# Design review: a nanobody against a STAS/SEC14 domain-containing protein

The target is a STAS/SEC14 domain-containing protein from Verrucomicrobiota.

Target sequence: MPYKTEWRNRGVCWTYTGTVSGEDILKSNLDIYGDERFDDLKYQIVNLLEAEKIEVSERHMQKVAHLDAAAARTNKRVRVAVVAADKDARLLHELYVKHLSDGGWTSKLFDSIESAEAWVK

Starting nanobody, numbered sequentially from its first residue: QVQLVESGGGLVQPGGSLRLSCAASGFTIDTYVMNWYRQVPGQGLEWVTSIWPDGDTLYADSVKGRFTVSRDNPKSTVSLQMNSLKPEDTGVYYCMANDISYDPSTHWGQGTQVTVSS

This is the structural model for those sequences.
């Protein structure tokens, strides 16, 4: 399983490992929309630091962003911290933000877990 | 008035098949991602499958190869063909729709019971 989902107090953290596909990112997000804890969610941490390879297309990022925009109708003020060091993750984050629209969610890119955790608090 | 109504649930023996249907009224599903979730007793909702407006599909690992989701946009319906059913597939199946257009929305159905038992 290329990702782990960890629920926290009003937050969720995904840690991805190995080769990360667009399907993996879609599945991880789809998993939490039905969870009762989603209604009180304040932040998400997307940890890509342990990913060896990221194979995600612009079309996949568009699909993820559109699903999050629909979810934002229920929970409008989620902070999405993406943690990654490589250039491919940076480009994917730009595509995600482009398609996220102004539905109330905010996303930022970080190069460490510590800085991401400081920002979502 | 927007509504999703699931049907086709029932009692079936292990190895059997069922076909679930989800009918939308008050809107058309053309711009919606259509999803199936299931609630297993003592557990929360588990995502089962999704189908996008363009026909792309995604399946949970536990159902891949056994379940097939399809959509009929003109009839505003989504179907879930469930083959090789196992006792672990027992639960209440919910249809859920995400509008991925500029004005997003989410709608849930009321659920249909599937019981796989000897």
């Amino acid at each position: 399983m290329p990702y782990k989902t960890e629920w926290r107090n009003r937050g969720v953290c995904w840690t991805y490992t190995g080769t990360v596909s667009g399907e993996d990112i879609l599945k991880s997000n789809l998993d939490i929309y039905g969870d009762e804890r989603f209604d009180d969610l304040k932040y998400q941490i997307v940890n890509l630091l342990e990913a060896e390879k990221i194979e995600v297309s612009e079309r996949h990022m568009q699909k993820v962003a559109h699903l999050d925009a629909a979810a934002a109708r229920t929970n409008k003020r989620v902070r999405v911290a993406v943690v990654a060091a490589d250039k491919d993750a940076r480009l994917l984050h730009e595509l995600y933000v482009k398609h996220l629209s102004d539905g109330g969610w905010t996303s930022k890119l970080f190069d460490s877990i510590e800085s991401a955790e400081a920002w979502v608090k | 008035q927007v509504q999703l109504v699931e049907s086709g649930g029932g009692l079936v023996q292990p190895g059997g098949s069922l076909r679930l249907s989800c009918a939308a009224s008050g809107f058309t599903i053309d711009t919606y991602v259509m999803n199936w979730y299931r609630q297993v007793p003592g557990q929360g909702l588990e995502w089962v499958t999704s189908i996008w407006p363009d026909g792309d599909t995604l399946y949970a690992d536990s159902v891949k190869g056994r379940f097939t989701v399809s959509r009929d946009n003109p009839k505003s319906t989504v179907s879930l063909q469930m083959n090789s059913l196992k006792p672990e597939d027992t639960g209440v199946y919910y249809c859920m729709a995400n509008d991925i257009s500029y004005d997003p929305s989410t709608h849930w159905g009321q659920g249909t019971q599937v019981t796989v038992s000897s």

Every structure and every change in binding described here is computed by a model; none has been measured in the lab.

## 1. S50R

S50 sits in CDR2 of the binder, where its small side chain only grazes the target's L30. The substitution S50R puts a long, positively charged side chain in its place. The binding outlook for S50R is strongly negative, so the starting design remains the best design so far. The model finds no reliable placement for R50, so there are no new contacts to read. The likely problem is size: arginine needs far more room than serine.

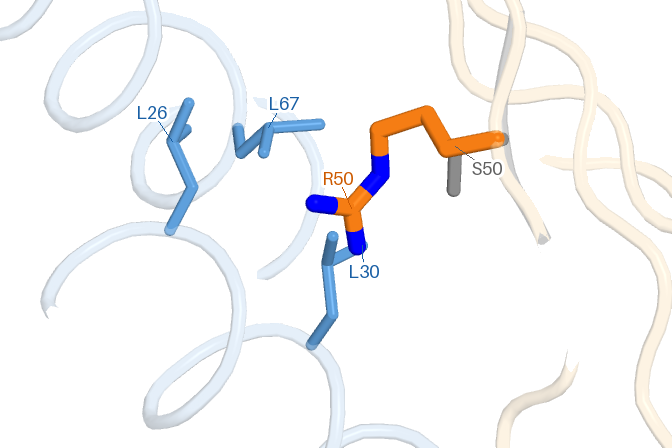
Close-up of S50R laid onto the earlier design's pose, with the old side chain in gray, the new one in orange and target residues L26, L30 and L67 in blue. In every panel, a dashed line is a polar contact in that particular model; the text goes by what most predictions agree on, which may be fewer bonds.

## 2. D103S

D103 is in CDR3 and has no lasting contact with the target. D103S replaces its negative charge with a small, neutral, polar side chain. Introducing D103S is predicted to raise the binder's affinity for the target, and the substitution is carried forward. S103 makes no lasting contact either. The visible change is nearby, where the side chain of the binder's T106 now hydrogen-bonds to the backbone of the target's A70. Losing the charge may let the loop settle differently, though the contacts show this only indirectly.

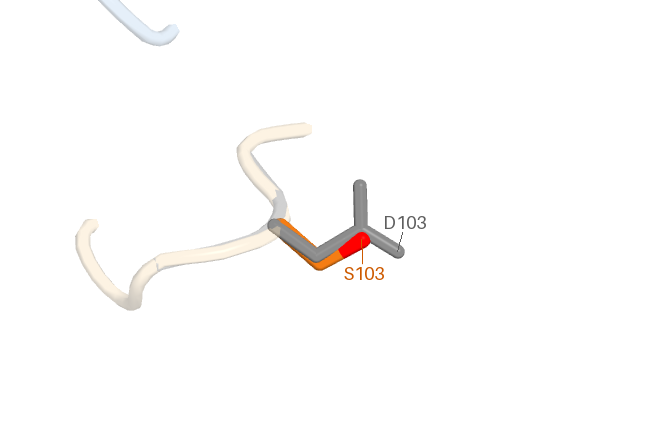
Close-up of D103S, with no target residue close enough to be drawn.

## 3. S105R

S105, also in CDR3, lightly touches the target's A70 and R73. S105R offers a long, positive side chain instead. The target is predicted to associate with this variant about as readily as with the best design so far, which stays unchanged. R105 gains a good deal: a hydrogen bond to the backbone of Y33, packing against E36 and D39, and a salt bridge with D39. But the pose shifts, and N98 loses L67, I100 loses H66 and P104 loses A69. The new charge pairing is probably offset by those losses.

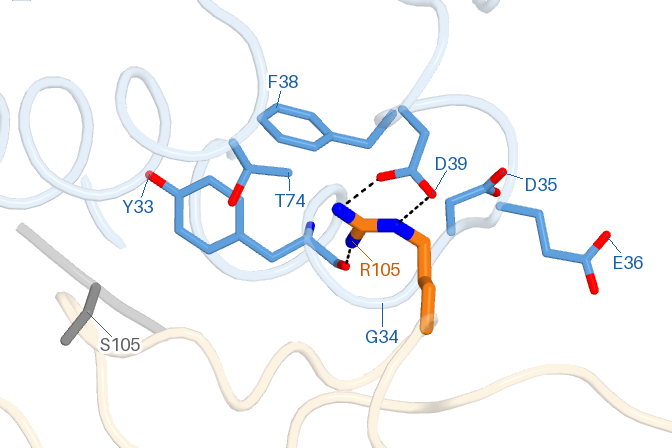
Close-up of S105R with the old binder laid onto the new pose, showing target residues Y33, G34, D35, E36, F38, D39 and T74.

## 4. L58Y

L58 in CDR2 packs against the target's E23, L26 and K27. L58Y keeps a large side chain but adds an aromatic ring and a hydroxyl group. The model judges the change inconsequential for binding, and L58 is kept. Y58 still packs on E23 and L26, exchanges K27 for H60, and hydrogen-bonds to H60 and K63. Elsewhere, W52 reaches L67, D54 pairs with K63 and the binder's K64 pairs with E23, while V33 loses L67 and T106 loses its hydrogen bond to A70. Gains and losses appear to balance, and tyrosine seems able to fill leucine's role here.

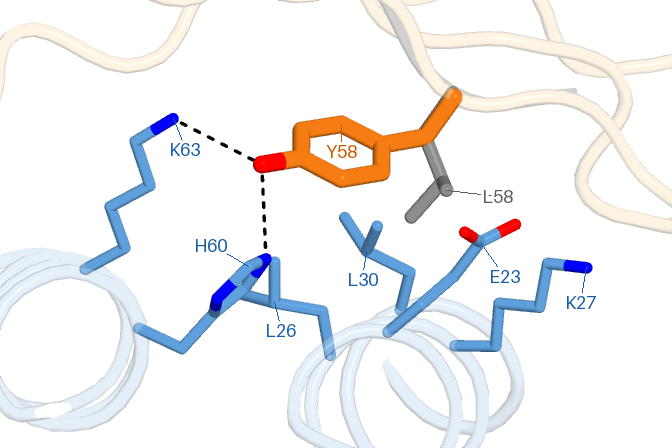
Close-up of L58Y, showing target residues E23, L26, K27, L30, H60 and K63.

## 5. N98D

N98 in CDR3 packs against two nonpolar target residues, L67 and A70. N98D is nearly the same size but carries a negative charge. By the model's reckoning, this variant is a weaker binder than the best design so far, and N98 stays. The binder adopts a different pose in which D98 packs on H66 and forms a salt bridge with R73. That pairing does not rescue the prediction, perhaps because a charged group is poorly suited to the nonpolar surface that N98 had covered.

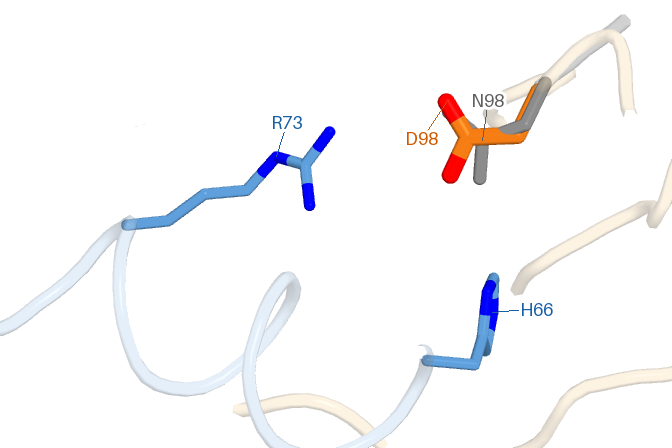
Close-up of N98D with the old binder laid onto the new pose, showing target residues H66 and R73.

## 6. D54Y

D54 in CDR2 forms a salt bridge with the target's R59. D54Y swaps the acid for a bulky, uncharged aromatic side chain. The binding outlook for D54Y is negative, and the substitution is dropped. Y54 finds no lasting contact with the target. The simplest inference is that a negative charge is useful beside this basic residue, and tyrosine cannot supply it.

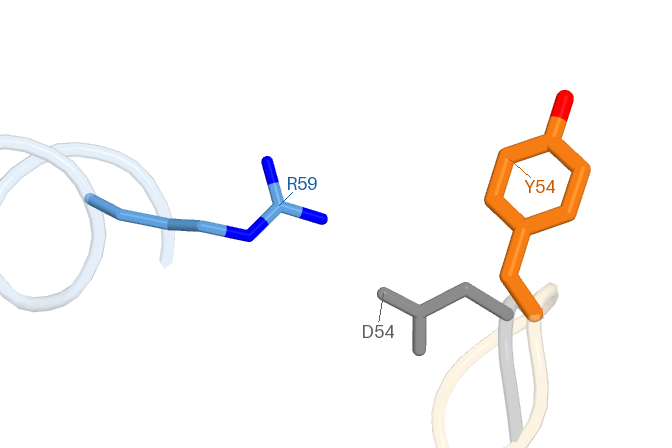
Close-up of D54Y, showing target residue R59.

## 7. Y59I

Y59, at the end of CDR2, contacts the target through its own backbone, which hydrogen-bonds to K27. Y59I removes the aromatic ring and hydroxyl group, leaving a smaller, nonpolar side chain. Introducing Y59I is predicted to leave the binder's affinity for the target unchanged, so Y59 remains. I59 makes the same backbone hydrogen bond to K27. Since the backbone makes the contact, the side chain probably matters little.

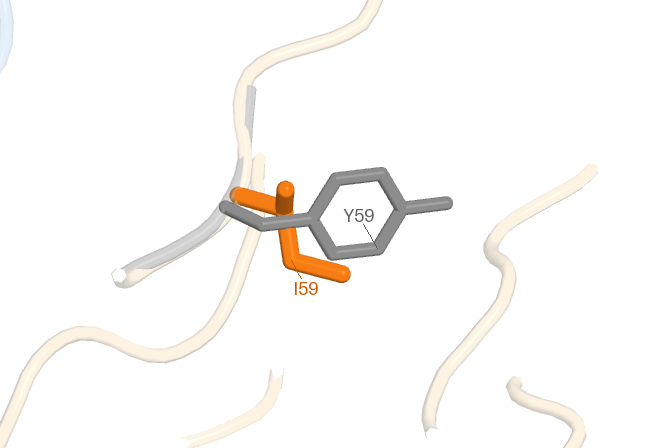
Close-up of Y59I, with no target residue close enough to be drawn.

## 8. Y59F

The same position is tried again, with Y59 still holding K27 through its backbone. Y59F is a milder change that keeps the aromatic ring and removes only the hydroxyl group. The target is predicted to associate with the variant as readily as with the best design so far, which again stays as it is. F59 retains the backbone hydrogen bond to K27. The hydroxyl group therefore seems dispensable.

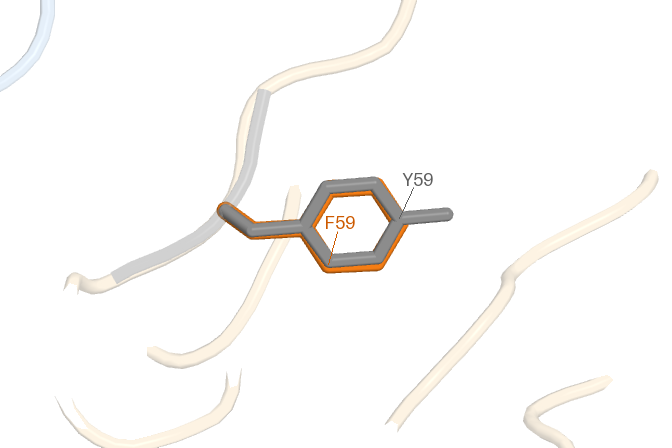
Close-up of Y59F, with no target residue close enough to be drawn.

## 9. Y102D

Y102 lies in CDR3 without a lasting contact of its own. Y102D exchanges a large aromatic side chain for a small, negatively charged one. The model judges the change detrimental to binding, and Y102 is kept. D102 touches nothing steadily either, but its neighbors suffer: N98 loses L67, and P104 loses both A69 and A70. The tyrosine may help hold the loop in shape, an indirect role that the contacts suggest but do not prove.

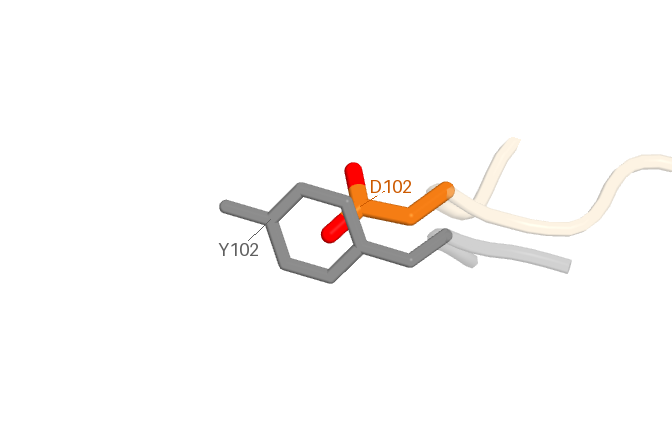
Close-up of Y102D with the old binder laid onto the new pose, with no target residue close enough to be drawn.

## 10. N35L

N35 in CDR1 only brushes the target's L30. N35L replaces a polar side chain with a nonpolar one of similar size. By the model's reckoning, the variant is a weaker binder than the best design so far, so N35 stays. L35 still just brushes L30, while T106 loses its hydrogen bond to A70 and W108 loses its packing on G34. More nonpolar character has not brought more contact here, and the harm is probably indirect.

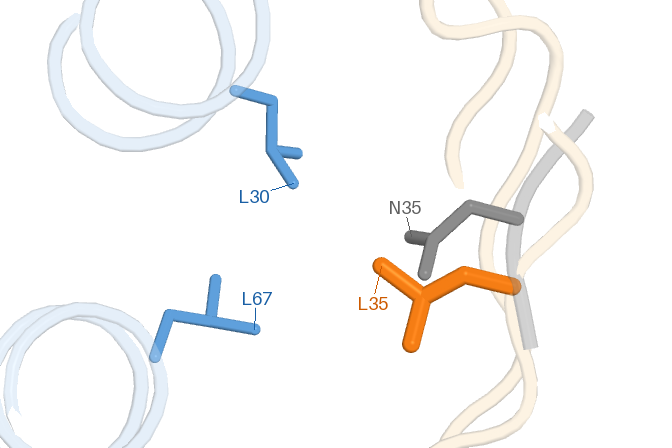
Close-up of N35L, showing target residues L30 and L67.

## 11. D54E

Back at D54, which pairs with the target's R59, D54E keeps the negative charge on a slightly longer side chain. The binding outlook for D54E is neutral, and D54 is retained. E54 forms its salt bridge with K63 instead of R59. With two basic residues within reach, either acid can probably find a partner, whereas the uncharged tyrosine tried earlier could not.

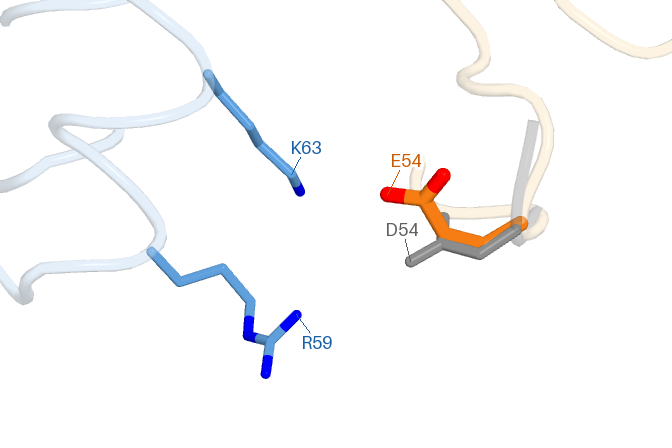
Close-up of D54E, showing target residues R59 and K63.

## 12. S50H

S50, the small CDR2 residue grazing L30, is tested again. S50H introduces a ring that is larger than serine but shorter than arginine. Introducing S50H is predicted to lower the binder's affinity for the target by a large margin, and S50 remains. H50 still only grazes L30, while W52 loses L26 and P104 loses R73. As with arginine, the extra bulk is a likely cause.

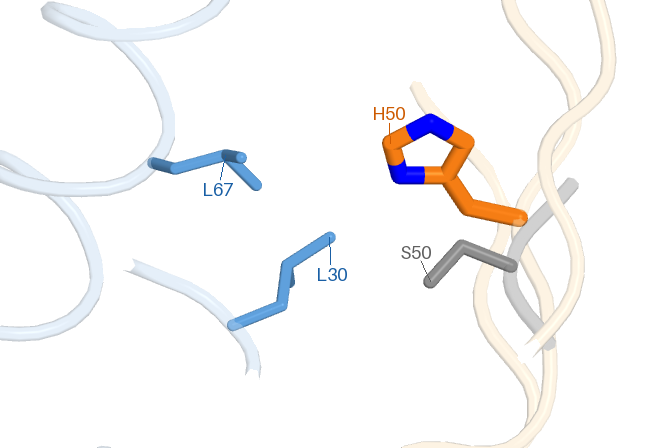
Close-up of S50H, showing target residues L30 and L67.

## 13. Y59S

Y59 and its backbone hydrogen bond to K27 come up once more. Y59S cuts the side chain down to a small polar stub. The target is predicted to associate with the variant as readily as with the best design so far, and Y59 is kept. S59 now only lightly touches K27, without the steady hydrogen bond. That this costs nothing in the prediction suggests the bond itself contributes little.

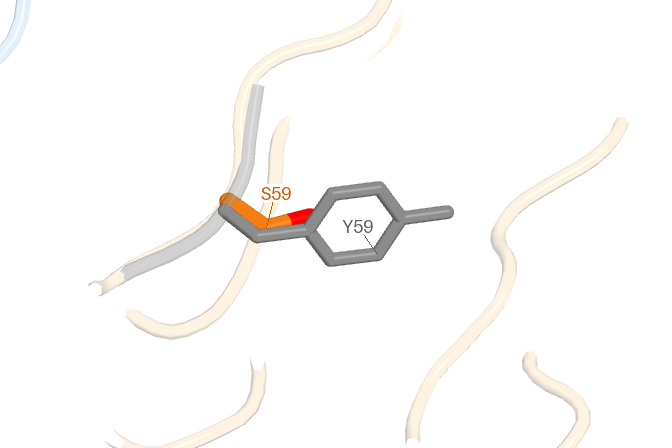
Close-up of Y59S, with no target residue close enough to be drawn.

## 14. S50D

At S50, still barely in contact with L30, S50D adds a negative charge with only a modest increase in size. The model judges the change strongly detrimental to binding, and serine stays. No dependable placement emerges for D50. Positive, negative and ring-bearing replacements have now all fared badly here; all are larger than serine, so the site probably has little room to spare.

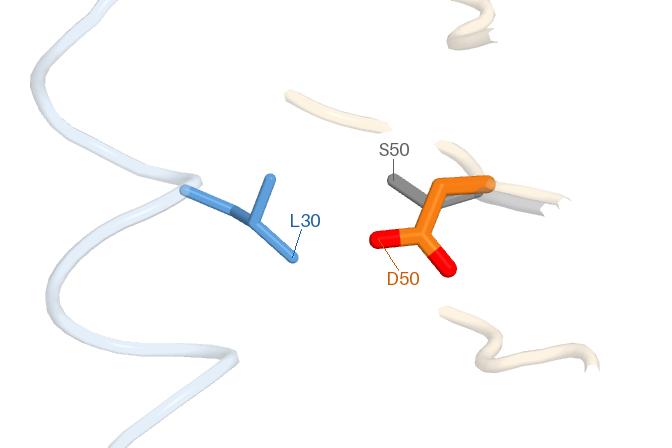
Close-up of S50D laid onto the earlier design's pose, showing target residue L30.

## 15. T106M

T106 in CDR3 uses its side chain to hydrogen-bond to the backbone of A70. T106M gives up that bond for a longer, flexible, nonpolar side chain. By the model's reckoning, the variant is a stronger binder than the best design so far, and M106 joins S103 in the design carried forward. M106 packs on A71 and T74. Broader nonpolar contact probably more than repays the lost hydrogen bond.

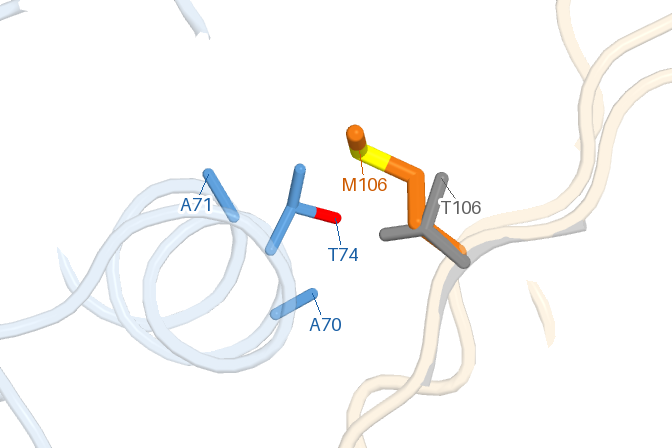
Close-up of T106M, showing target residues A70, A71 and T74.

## 16. I100L

I100 in CDR3 packs against the target's H66. I100L keeps the size and nonpolar character and alters only the branching of the side chain. The binding outlook for I100L is negative, and I100 is kept. L100 still packs on H66, and M96 even gains contact with Y33. The contacts do not explain the decline; a subtle difference in shape is possible.

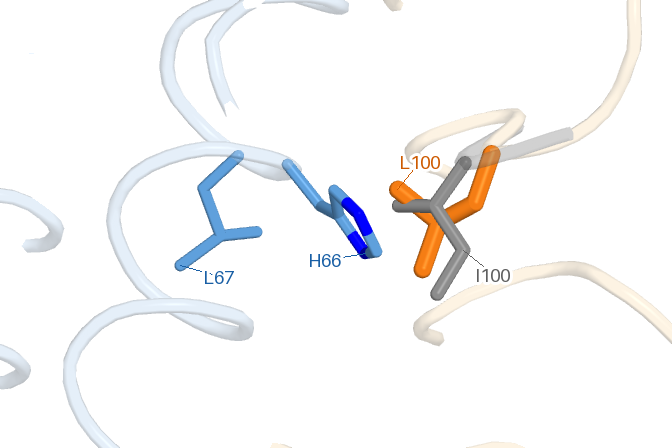
Close-up of I100L, showing target residues H66 and L67.

## 17. Y59T

At Y59, whose backbone still bonds to K27, Y59T brings in a small, branched side chain with a hydroxyl group. Introducing Y59T is predicted to keep the binder's affinity for the target as it was, and Y59 stays. T59 only lightly touches K27, much as serine did. Aromatic, nonpolar and small polar side chains all seem acceptable here.

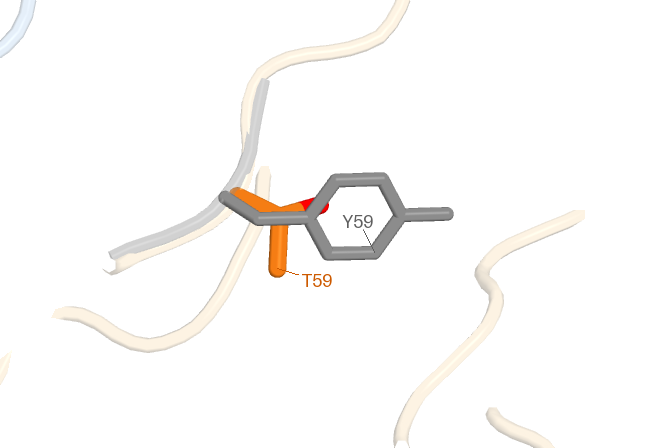
Close-up of Y59T, with no target residue close enough to be drawn.

## 18. N98I

N98 still packs on L67 and A70, the contacts it had before aspartate was tried. N98I replaces its polar side chain with a branched, nonpolar one. The target is predicted to associate more readily with this variant than with the best design so far, and I98 is carried forward. I98 packs on Y33 and L67. M96 also reaches Y33 and M106 reaches A70, while V33 loses L67. A nonpolar side chain likely suits this surface better than asparagine or charged aspartate.

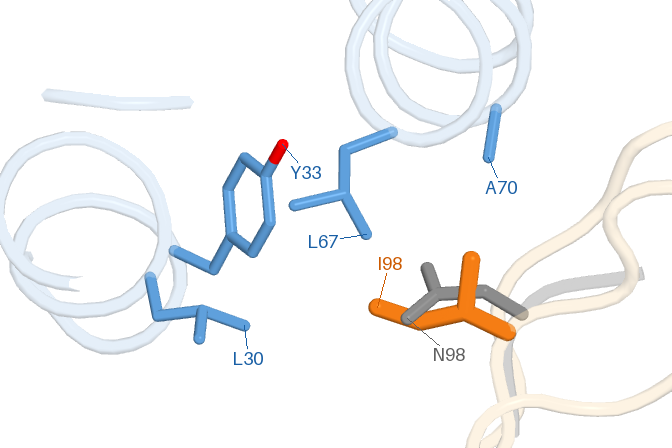
Close-up of N98I, showing target residues L30, Y33, L67 and A70.

## The final design

The overall best design combines D103S, T106M and N98I, all in CDR3. It is predicted to bind far more strongly than the starting nanobody, and its modelled interface is confident.

Final nanobody sequence: QVQLVESGGGLVQPGGSLRLSCAASGFTIDTYVMNWYRQVPGQGLEWVTSIWPDGDTLYADSVKGRFTVSRDNPKSTVSLQMNSLKPEDTGVYYCMAIDISYSPSMHWGQGTQVTVSS

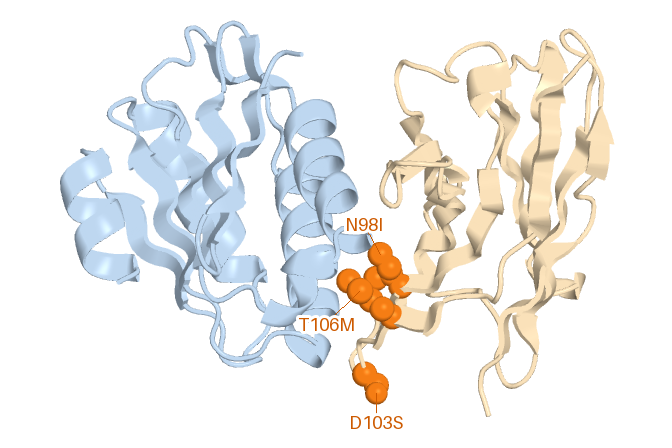
The whole final complex, with the target in pale blue, the binder in pale orange and the side chains that differ from the start as orange spheres.

## What this target wants from a binder

The predictions favor a nonpolar CDR3 surface over the target's Y33, L67 and A69 to A71. Position 98 wants a nonpolar side chain such as isoleucine; aspartate is disfavored despite its salt bridge. Position 106 favors methionine over threonine. I100 is best left alone, since even leucine is predicted to weaken binding. Serine at 103 is preferred to aspartate, and Y102 should not become aspartate, though neither residue touches the target steadily and the reasons remain uncertain.

CDR2 faces a basic patch. Position 54 needs an acid, aspartate or glutamate, to pair with R59 or K63. D56 and D61 make similar pairings with K63 and K27, but were never varied. Position 58 accepts leucine or tyrosine, and position 59 tolerates a wide range of side chains, so neither offers an obvious gain among the changes tried. Position 50 should stay serine: arginine, histidine and aspartate are all strongly disfavored.

N35 is better kept than changed to leucine. Arginine at 105 wins new contacts with Y33, E36 and D39, but shifts the pose for no predicted benefit. Y37, L45, W47 and W108 pack around L30 and G34, with W47 also covering K27, while W52 packs on L26 and K63. These are sensible residues to preserve, although their own replacements remain untested.

The broader lesson is to judge a substitution by the whole interface: a new salt bridge or hydrogen bond can come at the expense of packing elsewhere.